# Reading a Helical Binder Against an Armadillo-Repeat Surface

## The surface and the starting sequence

The surface covered here belongs to an armadillo repeat-containing domain-containing protein from Elapinae, the elapid snakes; the sequence shown may be one domain of it. Armadillo repeats are stacks of short helices. The covered part has a nonpolar core of A97, L100, A112, I115 and M116. Around it lie more polar residues, including S87, T93, H101 and Q118, with C119 in a loop at the end of the chain.

Target sequence: MLFEGNERTQVQVLKVLVNLSANPAMAEHLLNSQAPPLLSLFDGYINKDVLLRVLVFATNLTKSMRHDKGSAIHNRYNEDSIFSTLSDSSLYTQKLASLLHHHDAEIKEQVAKLIMQQC

The binder is a 72-residue minibinder that meets this surface with its helices 1 and 3.

Starting binder sequence: MSKEDKIFERFVRKFKRMAKKFKLPKKEIREILEVAREEYKSDSGSSSSVSSRKLKMKFRKLLLEKLLKAEA

A model of the two together, with the target as the first chain:
């Protein structure tokens, strides 16, 4: 799976995903994709290089969601999609609220940015 | 209802939905919304696009402050 392997492998995969998510067309394809075990990476004990990149990945995808034509995009995504995870998951919002209390300032800042995008 | 009013009310609905997902008490949500509506009414005579953007940012910052004060 994309998030299996050691931390070095996870960082390399996430670098690619961050680059892809910055492209609006690719971000749309990623949002339609079946969600991997993405939320397992949203934990304060995860290595900072992995955690920060998965937060940036989520930030890029959430920005793409805001540029679409409202709820029409939401109606086209499966409940198992990354779109559904980032838009509707109560577990995701609970993990973000917990990460606001992270000891690292960069992590806190990125999480705050993500929460502000939700409005 | 004006176009600006519709945009503001849409923002209020999105805020309520998010605040509920974060499990903020209904009393705190109501208090934040009361402040936001009063400030919106007082700003309605100025440049609407700039005022709306500043108000949304203040509103988001108030939400973050509440979440930061909530214990993890």
């Amino acid at each position: 799976m994309l998030f299996e392997g050691n931390e070095r492998t996870q960082v390399q995969v996430l670098k690619v995903l961050v680059n892809l998510s910055a492209n609006p067309a690719m971000a749309e394809h990623l949002l339609n994709s079946q969600a991997p075990p993405l939320l397992s990476l949203f934990d304060g004990y995860i290595n900072k290089d992995v955690l920060l990149r998965v937060l940036v990945f989520a930030t890029n995808l959430t920005k793409s969601m805001r540029h679409d034509k409202g709820s029409a995009i939401h109606n086209r995504y499966n409940e198992d999609s990354i779109f559904s995870t980032l838009s509707d998951s109560s577990l995701y919002t609970q993990k973000l609220a917990s990460l606001l209390h992270h000891h690292d300032a960069e992590i806190k800042e990125q999480v705050a940015k993500l929460i502000m995008q939700q409005c | 209802m004006s176009k600006e009013d519709k945009i503001f009310e849409r923002f209020v609905r999105k805020f309520k939905r998010m605040a509920k997902k974060f499990k903020l008490p209904k009393k705190e949500i109501r208090e934040i919304l009361e402040v936001a509506r009063e400030e919106y009414k007082s700003d309605s005579g100025s440049s609407s696009s700039v005022s709306s953007r500043k108000l949304k940012m203040k509103f988001r910052k108030l939400l973050l402050e509440k979440l930061l004060k909530a214990e993890a």

On helix 1, the binder's M18 rests against Q118 and C119, K21 hydrogen-bonds through its side chain to the backbone of S87, and F22 covers T93, A97 and I115. On helix 3, M57 touches M116, while L64, L67 and L68 share the ground around L100. R60 reaches M116 and C119 but also lies near R66, another positive charge. At the end of the chain, A70 and A72 meet H101.

Every structure here is modeled and every effect on binding is a computed estimate; none has been tested at the bench.

## R60S

R60S leaves the binder a predicted equal of the starting sequence, which remains the parent sequence. R60, on binder helix 3, touches M116 and C119 and hydrogen-bonds through its side chain to the backbone of C119. S60 still touches both residues, and its side chain now hydrogen-bonds to the backbone of M116 instead. A small polar residue probably suffices here because it keeps this contact with the chain end. Elsewhere, M18 loses C119 while K56 gains it, though K56 also comes near the like-charged R66.

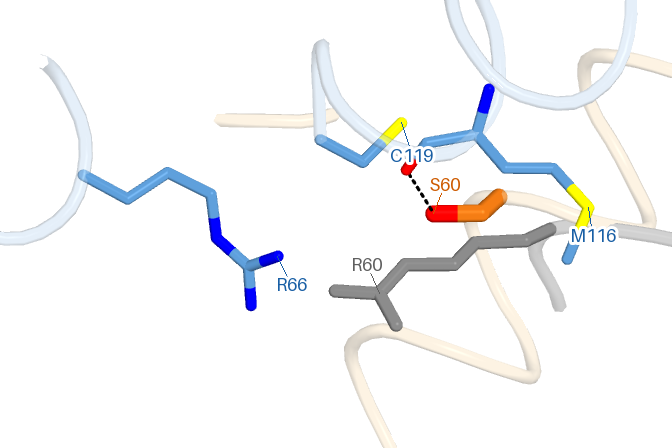
Close-up of R60S, with the old side chain in gray, the new one in orange and target residues R66, M116 and C119 in blue. Dashes in these pictures mark polar contacts in a single prediction; a bond that most other predictions lack is treated as absent in the text.

## F11D

Engagement of the target by the F11D variant is predicted to persist essentially unchanged, so the parent sequence stays as it was. F11 is on helix 1 and has no steady contact with the target; neither does D11. An even result is what one would expect from a position that is not touching anything. The small differences lie elsewhere: K21 forms a salt bridge with D88, K23 meets Q94, and M18 loses C119.

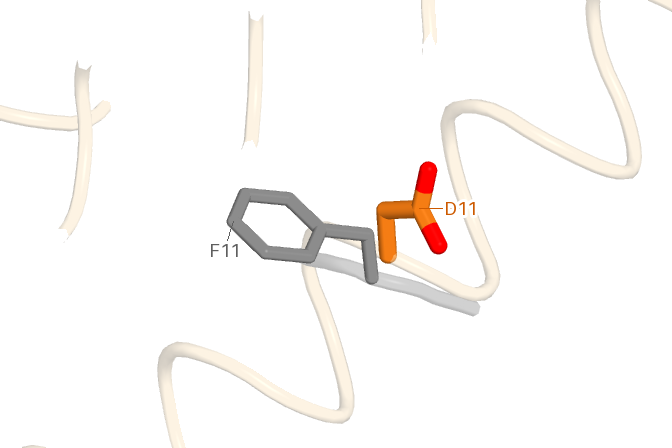
Close-up of F11D, with the old binder laid onto the new pose and no target residue near enough to be drawn.

## K21R, L68A and E71T

With K21R, L68A and E71T together, the binder likely ranks above the starting sequence, and this triple variant becomes the parent sequence. On helix 1, the side chain of K21 hydrogen-bonds to the backbone of S87. R21 reaches the backbones of both L86 and S87, hydrogen-bonds to Q118, and keeps its contact with T93. On helix 3, L68 gives up its packing on L100, but A68 forms a hydrogen bond from its own backbone to H101. E71 has only a marginal contact with H101, whereas T71 hydrogen-bonds to H101 and to the backbone of A97.

Arginine can form more hydrogen bonds than lysine, which may contribute to the gain. The three substitutions arrive together, however, so none can claim it alone.

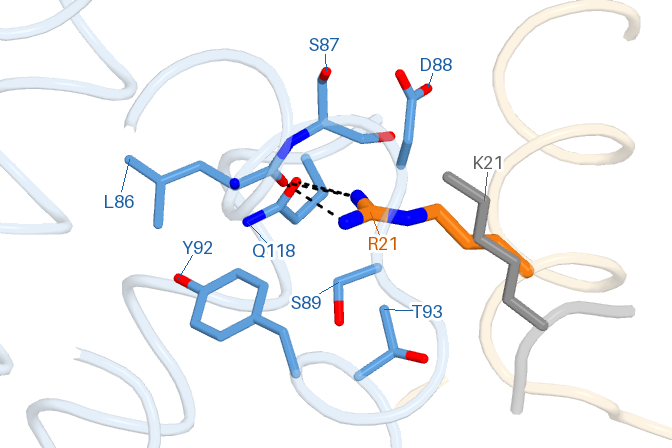
Close-up of K21R, with target residues including L86, S87, T93 and Q118.

## R60M

R60M leaves the binder a weaker one by prediction, and the parent sequence is kept. R60 here still touches M116 and C119 and hydrogen-bonds to the backbone of C119, with R66 nearby. For M60 the model settles on no trustworthy placement, so its contacts cannot be compared. Methionine could still offer nonpolar contact to M116, but its side chain is a poor substitute for arginine's hydrogen bonding, which may be part of the cost.

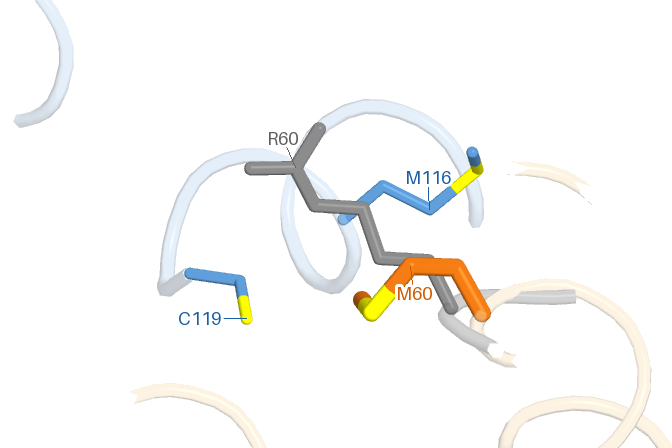
Close-up of R60M, with target residues M116 and C119.

## R60S in the new parent

Engagement of the target by the R60S variant is predicted to wane in this sequence, and the parent sequence is again retained. The arginine being replaced has the same contacts as it did in the starting sequence, where this very substitution came out even. What has changed is the setting, now with R21, A68 and T71. The modeled placement of S60 is too uncertain to interpret, so the contacts do not explain the difference.

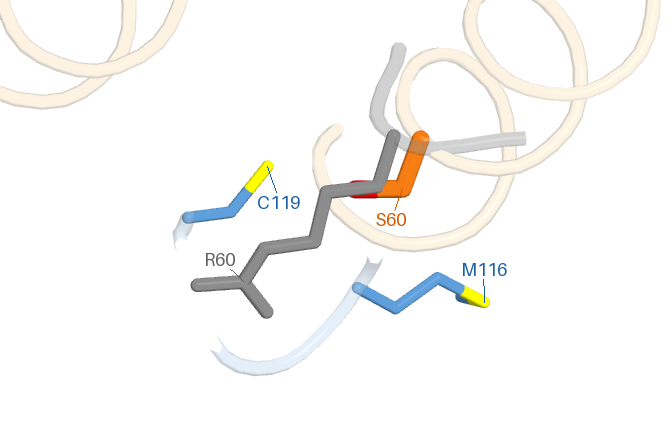
Close-up of R60S in the second parent sequence, with target residues M116 and C119.

## M18Y, F22H and L67M

With M18Y, F22H and L67M, the binder likely ranks far below the parent sequence, which is unchanged. In the parent, M18 covers Q118 and C119, F22 sits against T93, L96 and I115, and L67 makes only slight contact with L100 and I115. The model gives no dependable position for any of the three replacements. Histidine is smaller and more polar than phenylalanine, so it may suit the nonpolar ground at L96 and I115 less well. Even so, the loss belongs to the trio and cannot be divided among its members.

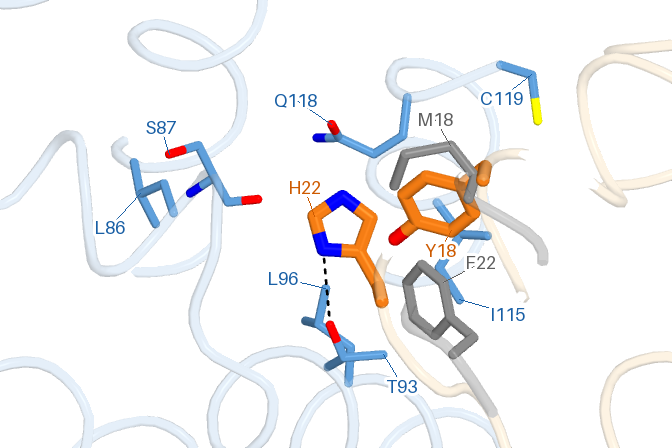
Close-up of M18Y and F22H, with target residues including T93, L96, I115, Q118 and C119.

## M18L and F22Y

M18L and F22Y leave the binder a much stronger one by prediction, and the pair is carried into a new parent sequence. The direct contacts change little. L18 rests on Q118 and C119 just as M18 did. Y22 keeps T93 and I115 and exchanges L96 for A97. Nearby on helix 1, F11 and K14 now also touch C119.

Both replacements preserve the general character of the residue, one nonpolar and one aromatic, which probably explains why the contacts survive. It does not explain the size of the gain, and the pair leaves open which substitution matters more.

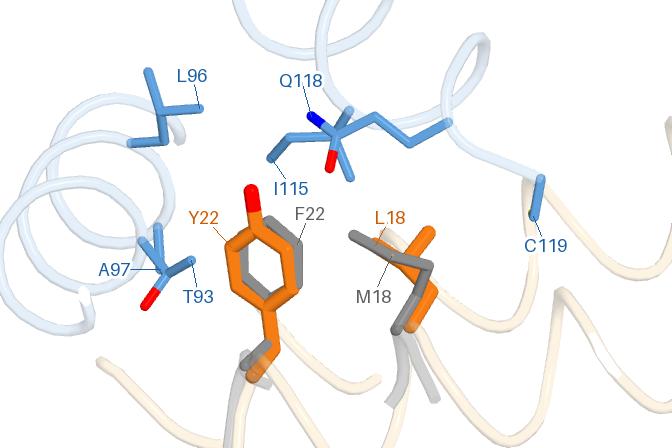
Close-up of M18L and F22Y, with target residues including T93, A97, I115, Q118 and C119.

## L63F

Engagement of the target by the L63F variant is predicted to intensify, and F63 enters the parent sequence. On helix 3, L63 has only a slight contact with C119, while F63 packs against M116. F15 and L18 now meet M116 too, and Y22 gains Q118. There is a price: F11 loses C119, R21 loses its hydrogen bond to the backbone of S87, and R60 loses the one to the backbone of C119.

The larger aromatic side chain likely helps by covering more of the nonpolar M116. Because this substitution stands alone, the predicted gain can be assigned to it.

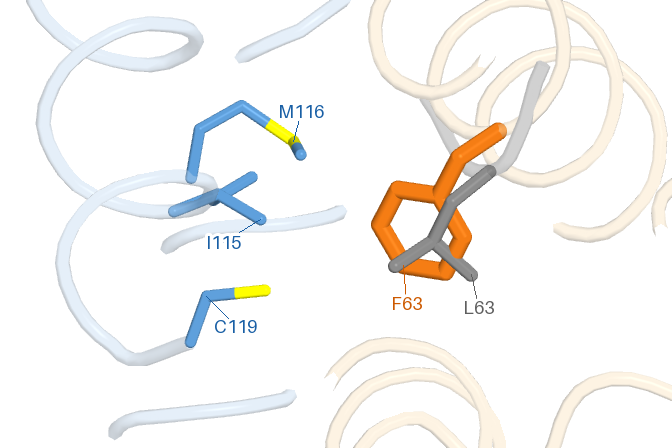
Close-up of L63F, with target residues I115, M116 and C119.

## K14F, L18P and L67E

With K14F, L18P and L67E, the binder likely ranks far below the parent sequence, which stands. K14 touches C119, L18 covers M116, Q118 and C119, and L67 now packs against A97, L100 and I115. None of the three new side chains has a reliable modeled position. A negative charge at position 67 would face a nonpolar part of the target, a plausible source of trouble, but the trio does not isolate it from the other two changes.

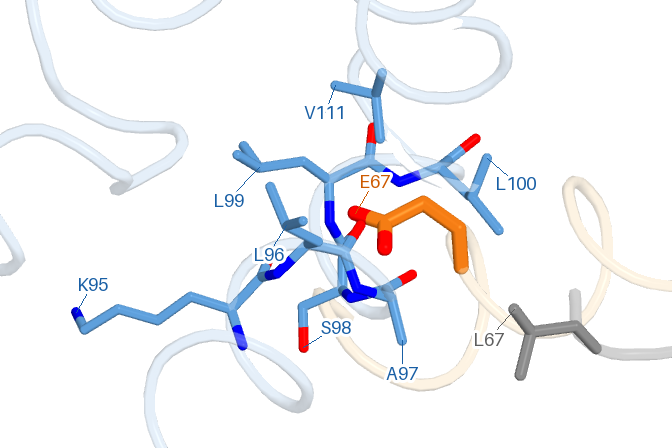
Close-up of L67E, with the variant laid onto the earlier design's pose and target residues including L96, A97 and L100.

## Y22A and A68V

Y22A and A68V leave the binder a weaker one by prediction, and the parent sequence is kept. Y22 touches T93, A97, I115 and Q118 and hydrogen-bonds to Q118; A22 keeps only T93. A68 hydrogen-bonds through its backbone to H101, while V68 loses that bond and makes slight contact with A112. The whole pose shifts, and L18 trades M116 and C119 for I115. Alanine is probably too small to fill the space the tyrosine occupies, although the change at position 68 may share the blame.

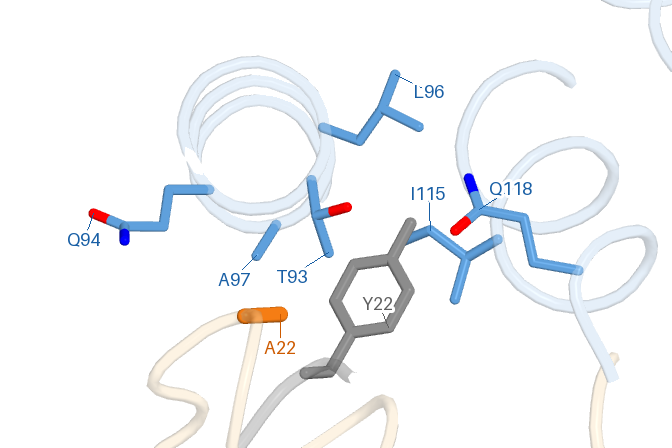
Close-up of Y22A, with target residues including T93, A97, I115 and Q118.

## R21S, F63L and L64F

Engagement of the target by the R21S, F63L and L64F variant is predicted to wane severely, so the parent sequence does not change. R21 hydrogen-bonds to the backbone of L86 and lies against S87, T93 and Q118. F63 covers M116, and L64 covers L100, A112 and M116. The replacements have no confident modeled positions. Serine is likely too short to span the several residues that arginine reaches. The loss of F63 and the bulkier F64 may matter as well, and their shares cannot be separated.

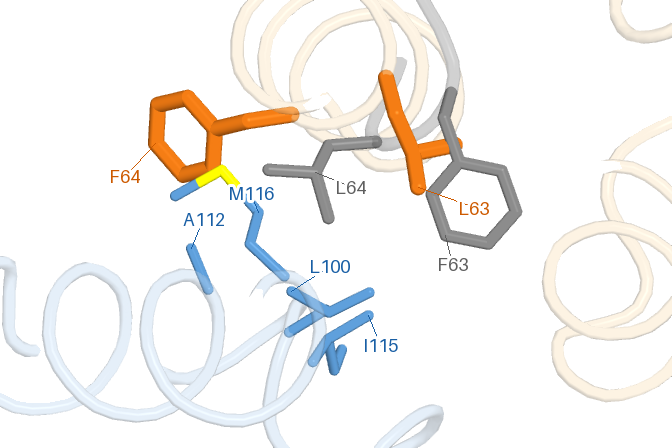
Close-up of F63L and L64F, with target residues L100, A112, I115 and M116.

## R60S beside F63

With R60S, the binder likely ranks alongside the parent sequence, which is retained. In this setting R60 forms a salt bridge with E109 and packs on M116. S60 gives up the salt bridge but still touches M116. L64 gains I115, while F15 loses M116. The retained contact with M116 may be enough to balance the missing charge pair, which suggests that the salt bridge is not essential here.

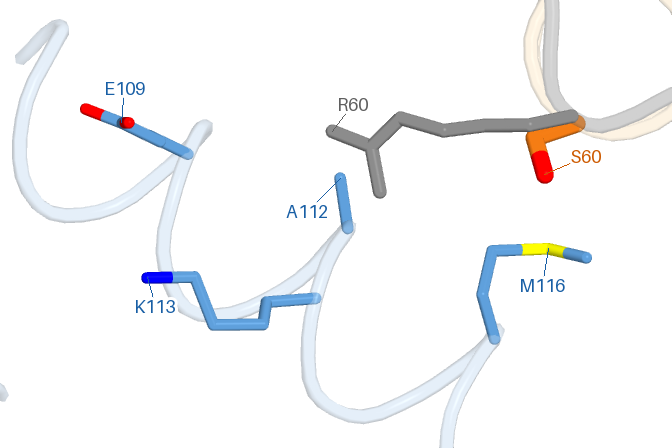
Close-up of R60S in the parent sequence carrying F63, with target residues E109, A112, K113 and M116.

## Y22F, E28D and D43S

Y22F, E28D and D43S leave the binder a predicted equal of the parent sequence, which stays in place. Positions 28 and 43 are on helix 2 and have no steady contact with the target before or after. At position 22, F22 loses the hydrogen bond to Q118 but still touches T93, I115 and Q118, exchanging A97 for L96. R21 picks up hydrogen bonds to Q118 and to the backbone of S87. The retained aromatic ring probably accounts for most of the preserved contact.

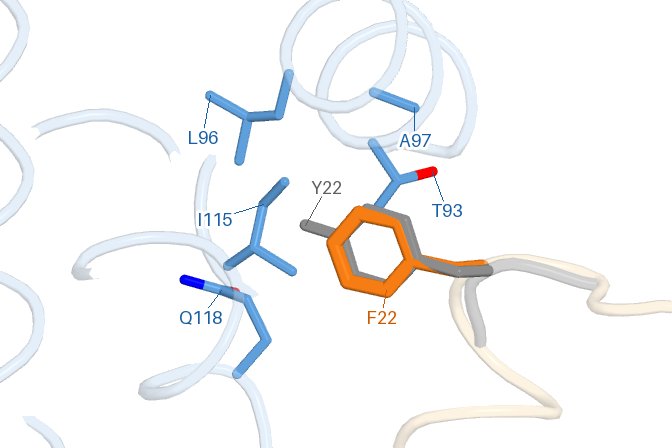
Close-up of Y22F, with target residues T93, L96, A97, I115 and Q118.

## Y22F and R60S

Engagement of the target by the Y22F and R60S variant is predicted to wane, and the parent sequence remains. F22 again keeps its packing without the hydrogen bond to Q118, and S60 again keeps M116 without the salt bridge to E109. R21 gains the same hydrogen bonds as in the previous variant, and L64 gains I115.

R60S alone came out even in this parent, as did Y22F alongside two changes away from the interface. Losing both polar interactions at once may be harder to absorb than losing either, though the gains elsewhere leave that uncertain.

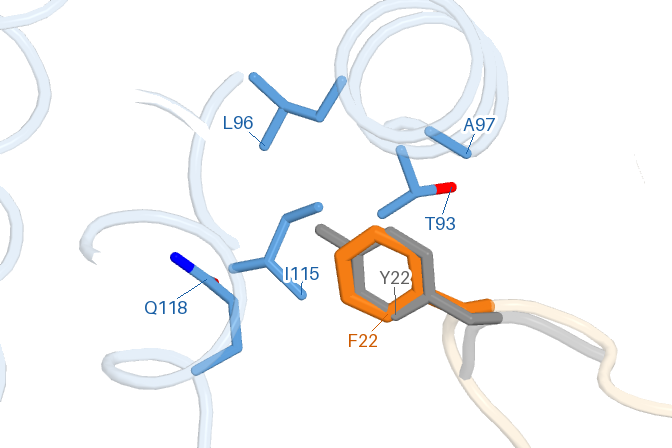
Close-up of Y22F in the variant that also carries R60S, with target residues T93, L96, A97, I115 and Q118.

## F63Y and L64M

With F63Y and L64M, the binder likely ranks far below the parent sequence, which is kept. F63 packs on M116, and L64 on L100, A112 and M116. In the variant the pose shifts: Y63 meets L100 and A112, and M64 meets E109 and A112. R21 gains a hydrogen bond to Q118 but loses the backbone of L86 and its contact with S87. Neither position 63 nor 64 touches M116 any longer, and that lost nonpolar contact may be central. The pair does not show which substitution moves the binder.

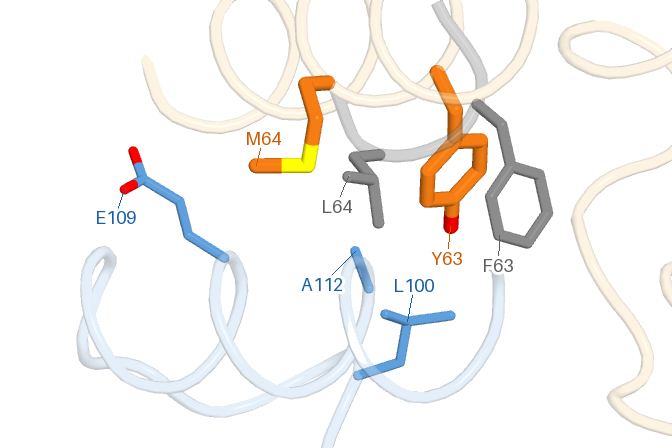
Close-up of F63Y and L64M, with the old binder laid onto the new pose and target residues L100, E109 and A112.

## L18S, R60K and L64I

L18S, R60K and L64I leave the binder an equally good one by prediction, so the parent sequence stands. S18 loses M116 but touches C119 and hydrogen-bonds through its side chain to the backbone of Q118. K60 gives up the salt bridge with E109, yet reaches M116 and C119 and hydrogen-bonds to the backbone of M116. I64 keeps A112 and M116 and exchanges L100 for I115. Isoleucine is close to leucine in size and polarity, which likely helps hold the nonpolar contact. Since the three act together, a cost at one position could be hidden by a benefit at another.

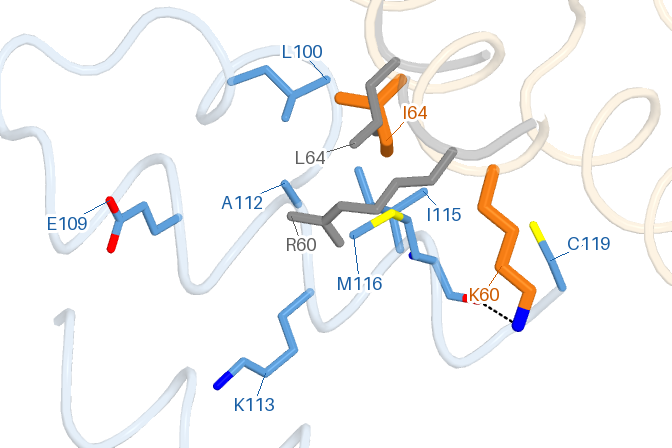
Close-up of R60K and L64I, with target residues including L100, E109, A112, I115 and M116.

## R21N and Y22I

Engagement of the target by the R21N and Y22I variant is predicted to wane severely, and the parent sequence is unchanged. N21 finds new partners, hydrogen-bonding to T93, to the backbone of D88 and, through its own backbone, to S90. It no longer reaches L86, S87 or Q118. I22 touches T93 and Q94 but loses A97, I115 and Q118. The pose shifts, and L18 loses M116 and Q118. Isoleucine lacks tyrosine's aromatic ring and may not cover the same ground, but the change at position 21 is just as much a suspect.

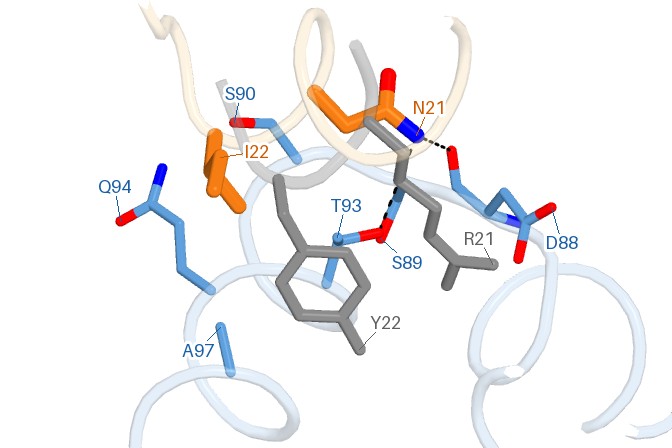
Close-up of R21N and Y22I, with the old binder laid onto the new pose and target residues including D88, S90, T93 and Q94.

## R60K, T71P and A72V

With R60K, T71P and A72V, the binder likely ranks below the parent sequence, which is retained. K60 keeps M116 but not the salt bridge with E109. T71 hydrogen-bonds to H101, whereas P71 has no steady contact. V72 does gain ground, packing on S98 and H101 where A72 made only slight contact. Proline fits poorly within a helix and lacks threonine's hydroxyl group, so it is a reasonable suspect, though not an isolated one.

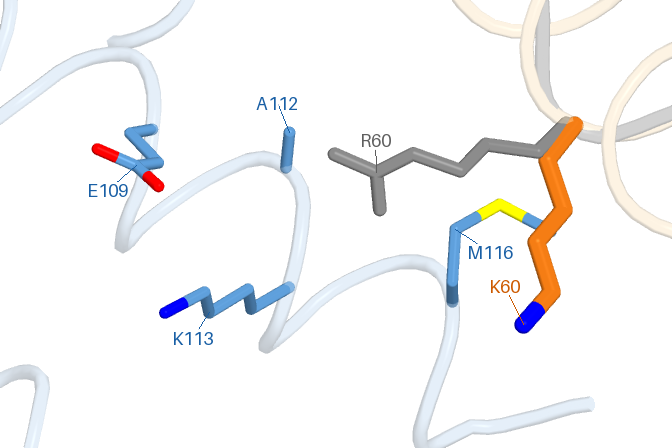
Close-up of R60K, with target residues E109, A112, K113 and M116.

## L18A, R60Q and A68G

L18A, R60Q and A68G leave the binder a much weaker one by prediction, and the parent sequence is kept. A18 touches only C119, where L18 also covered M116 and Q118. Q60 holds M116 without the salt bridge to E109. G68 preserves the backbone hydrogen bond to H101. F15 and F63 both lose M116, despite new hydrogen bonds from R21. Alanine probably leaves space that leucine had filled, but the other two substitutions may add to the loss.

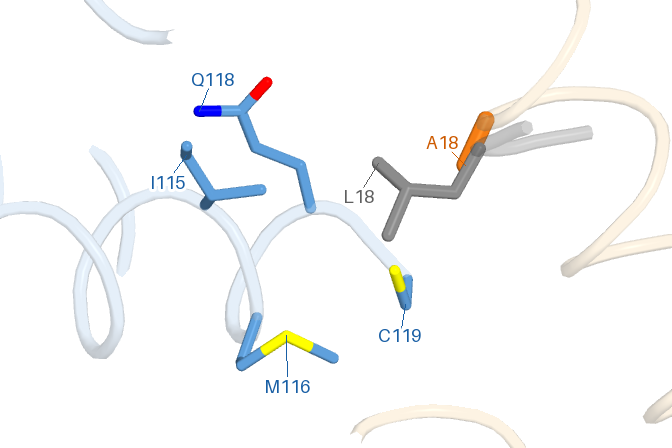
Close-up of L18A, with target residues I115, M116, Q118 and C119.

## The final sequence

The best design is the parent sequence that has stood since L63F. It differs from the start by K21R, L68A, E71T, M18L, F22Y and L63F, and it is predicted to be a far stronger binder.

Final binder sequence: MSKEDKIFERFVRKFKRLAKRYKLPKKEIREILEVAREEYKSDSGSSSSVSSRKLKMKFRKLFLEKLAKATA

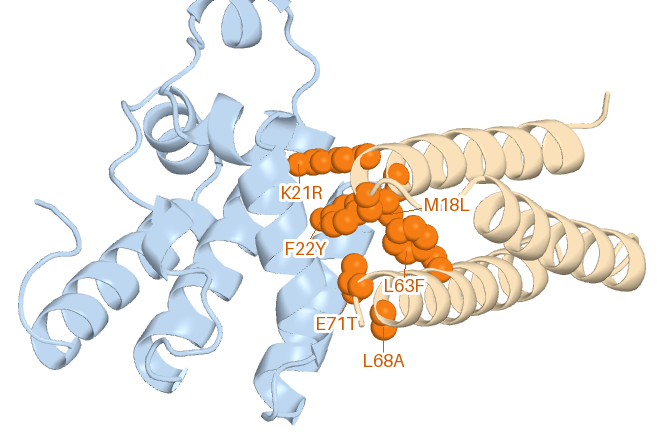
The whole final complex, with the target in pale blue, the binder in pale orange and the side chains that differ from the start as orange spheres.

## What this target wants from a binder

The predictions favor two helices that close over the nonpolar ground from A97 and L100 to I115 and M116, with polar contacts around it. Position 63 gives the clearest lesson: phenylalanine improves on leucine by itself, apparently by covering M116. Tyrosine there appears only in a losing pair.

Position 22 favors a large aromatic residue. Tyrosine and phenylalanine both hold the site, while histidine, alanine and isoleucine occur only in losing combinations. Position 18 seems to favor leucine, and proline and alanine both appear in heavy losses, yet serine is tolerated in one combination. At position 64, leucine or isoleucine looks suitable; methionine and phenylalanine accompany large losses. Position 67 likewise favors leucine against A97, L100 and I115, and a charge there looks risky.

Among the polar positions, 21 favors a long side chain able to hydrogen-bond around L86, S87 and Q118. Arginine belongs to a winning trio, while serine and asparagine appear in heavy losses. Position 60 is more forgiving: serine is even in two settings and worse in another, while methionine alone is worse. Near H101, alanine at 68 and threonine at 71 serve well, whereas valine and proline, respectively, lose the hydrogen bond.

The predictions therefore advise against shrinking the residues that fill the nonpolar ground, placing charge within it, or putting proline in the contacting helices. Where substitutions were made together, these remain leads to test one at a time.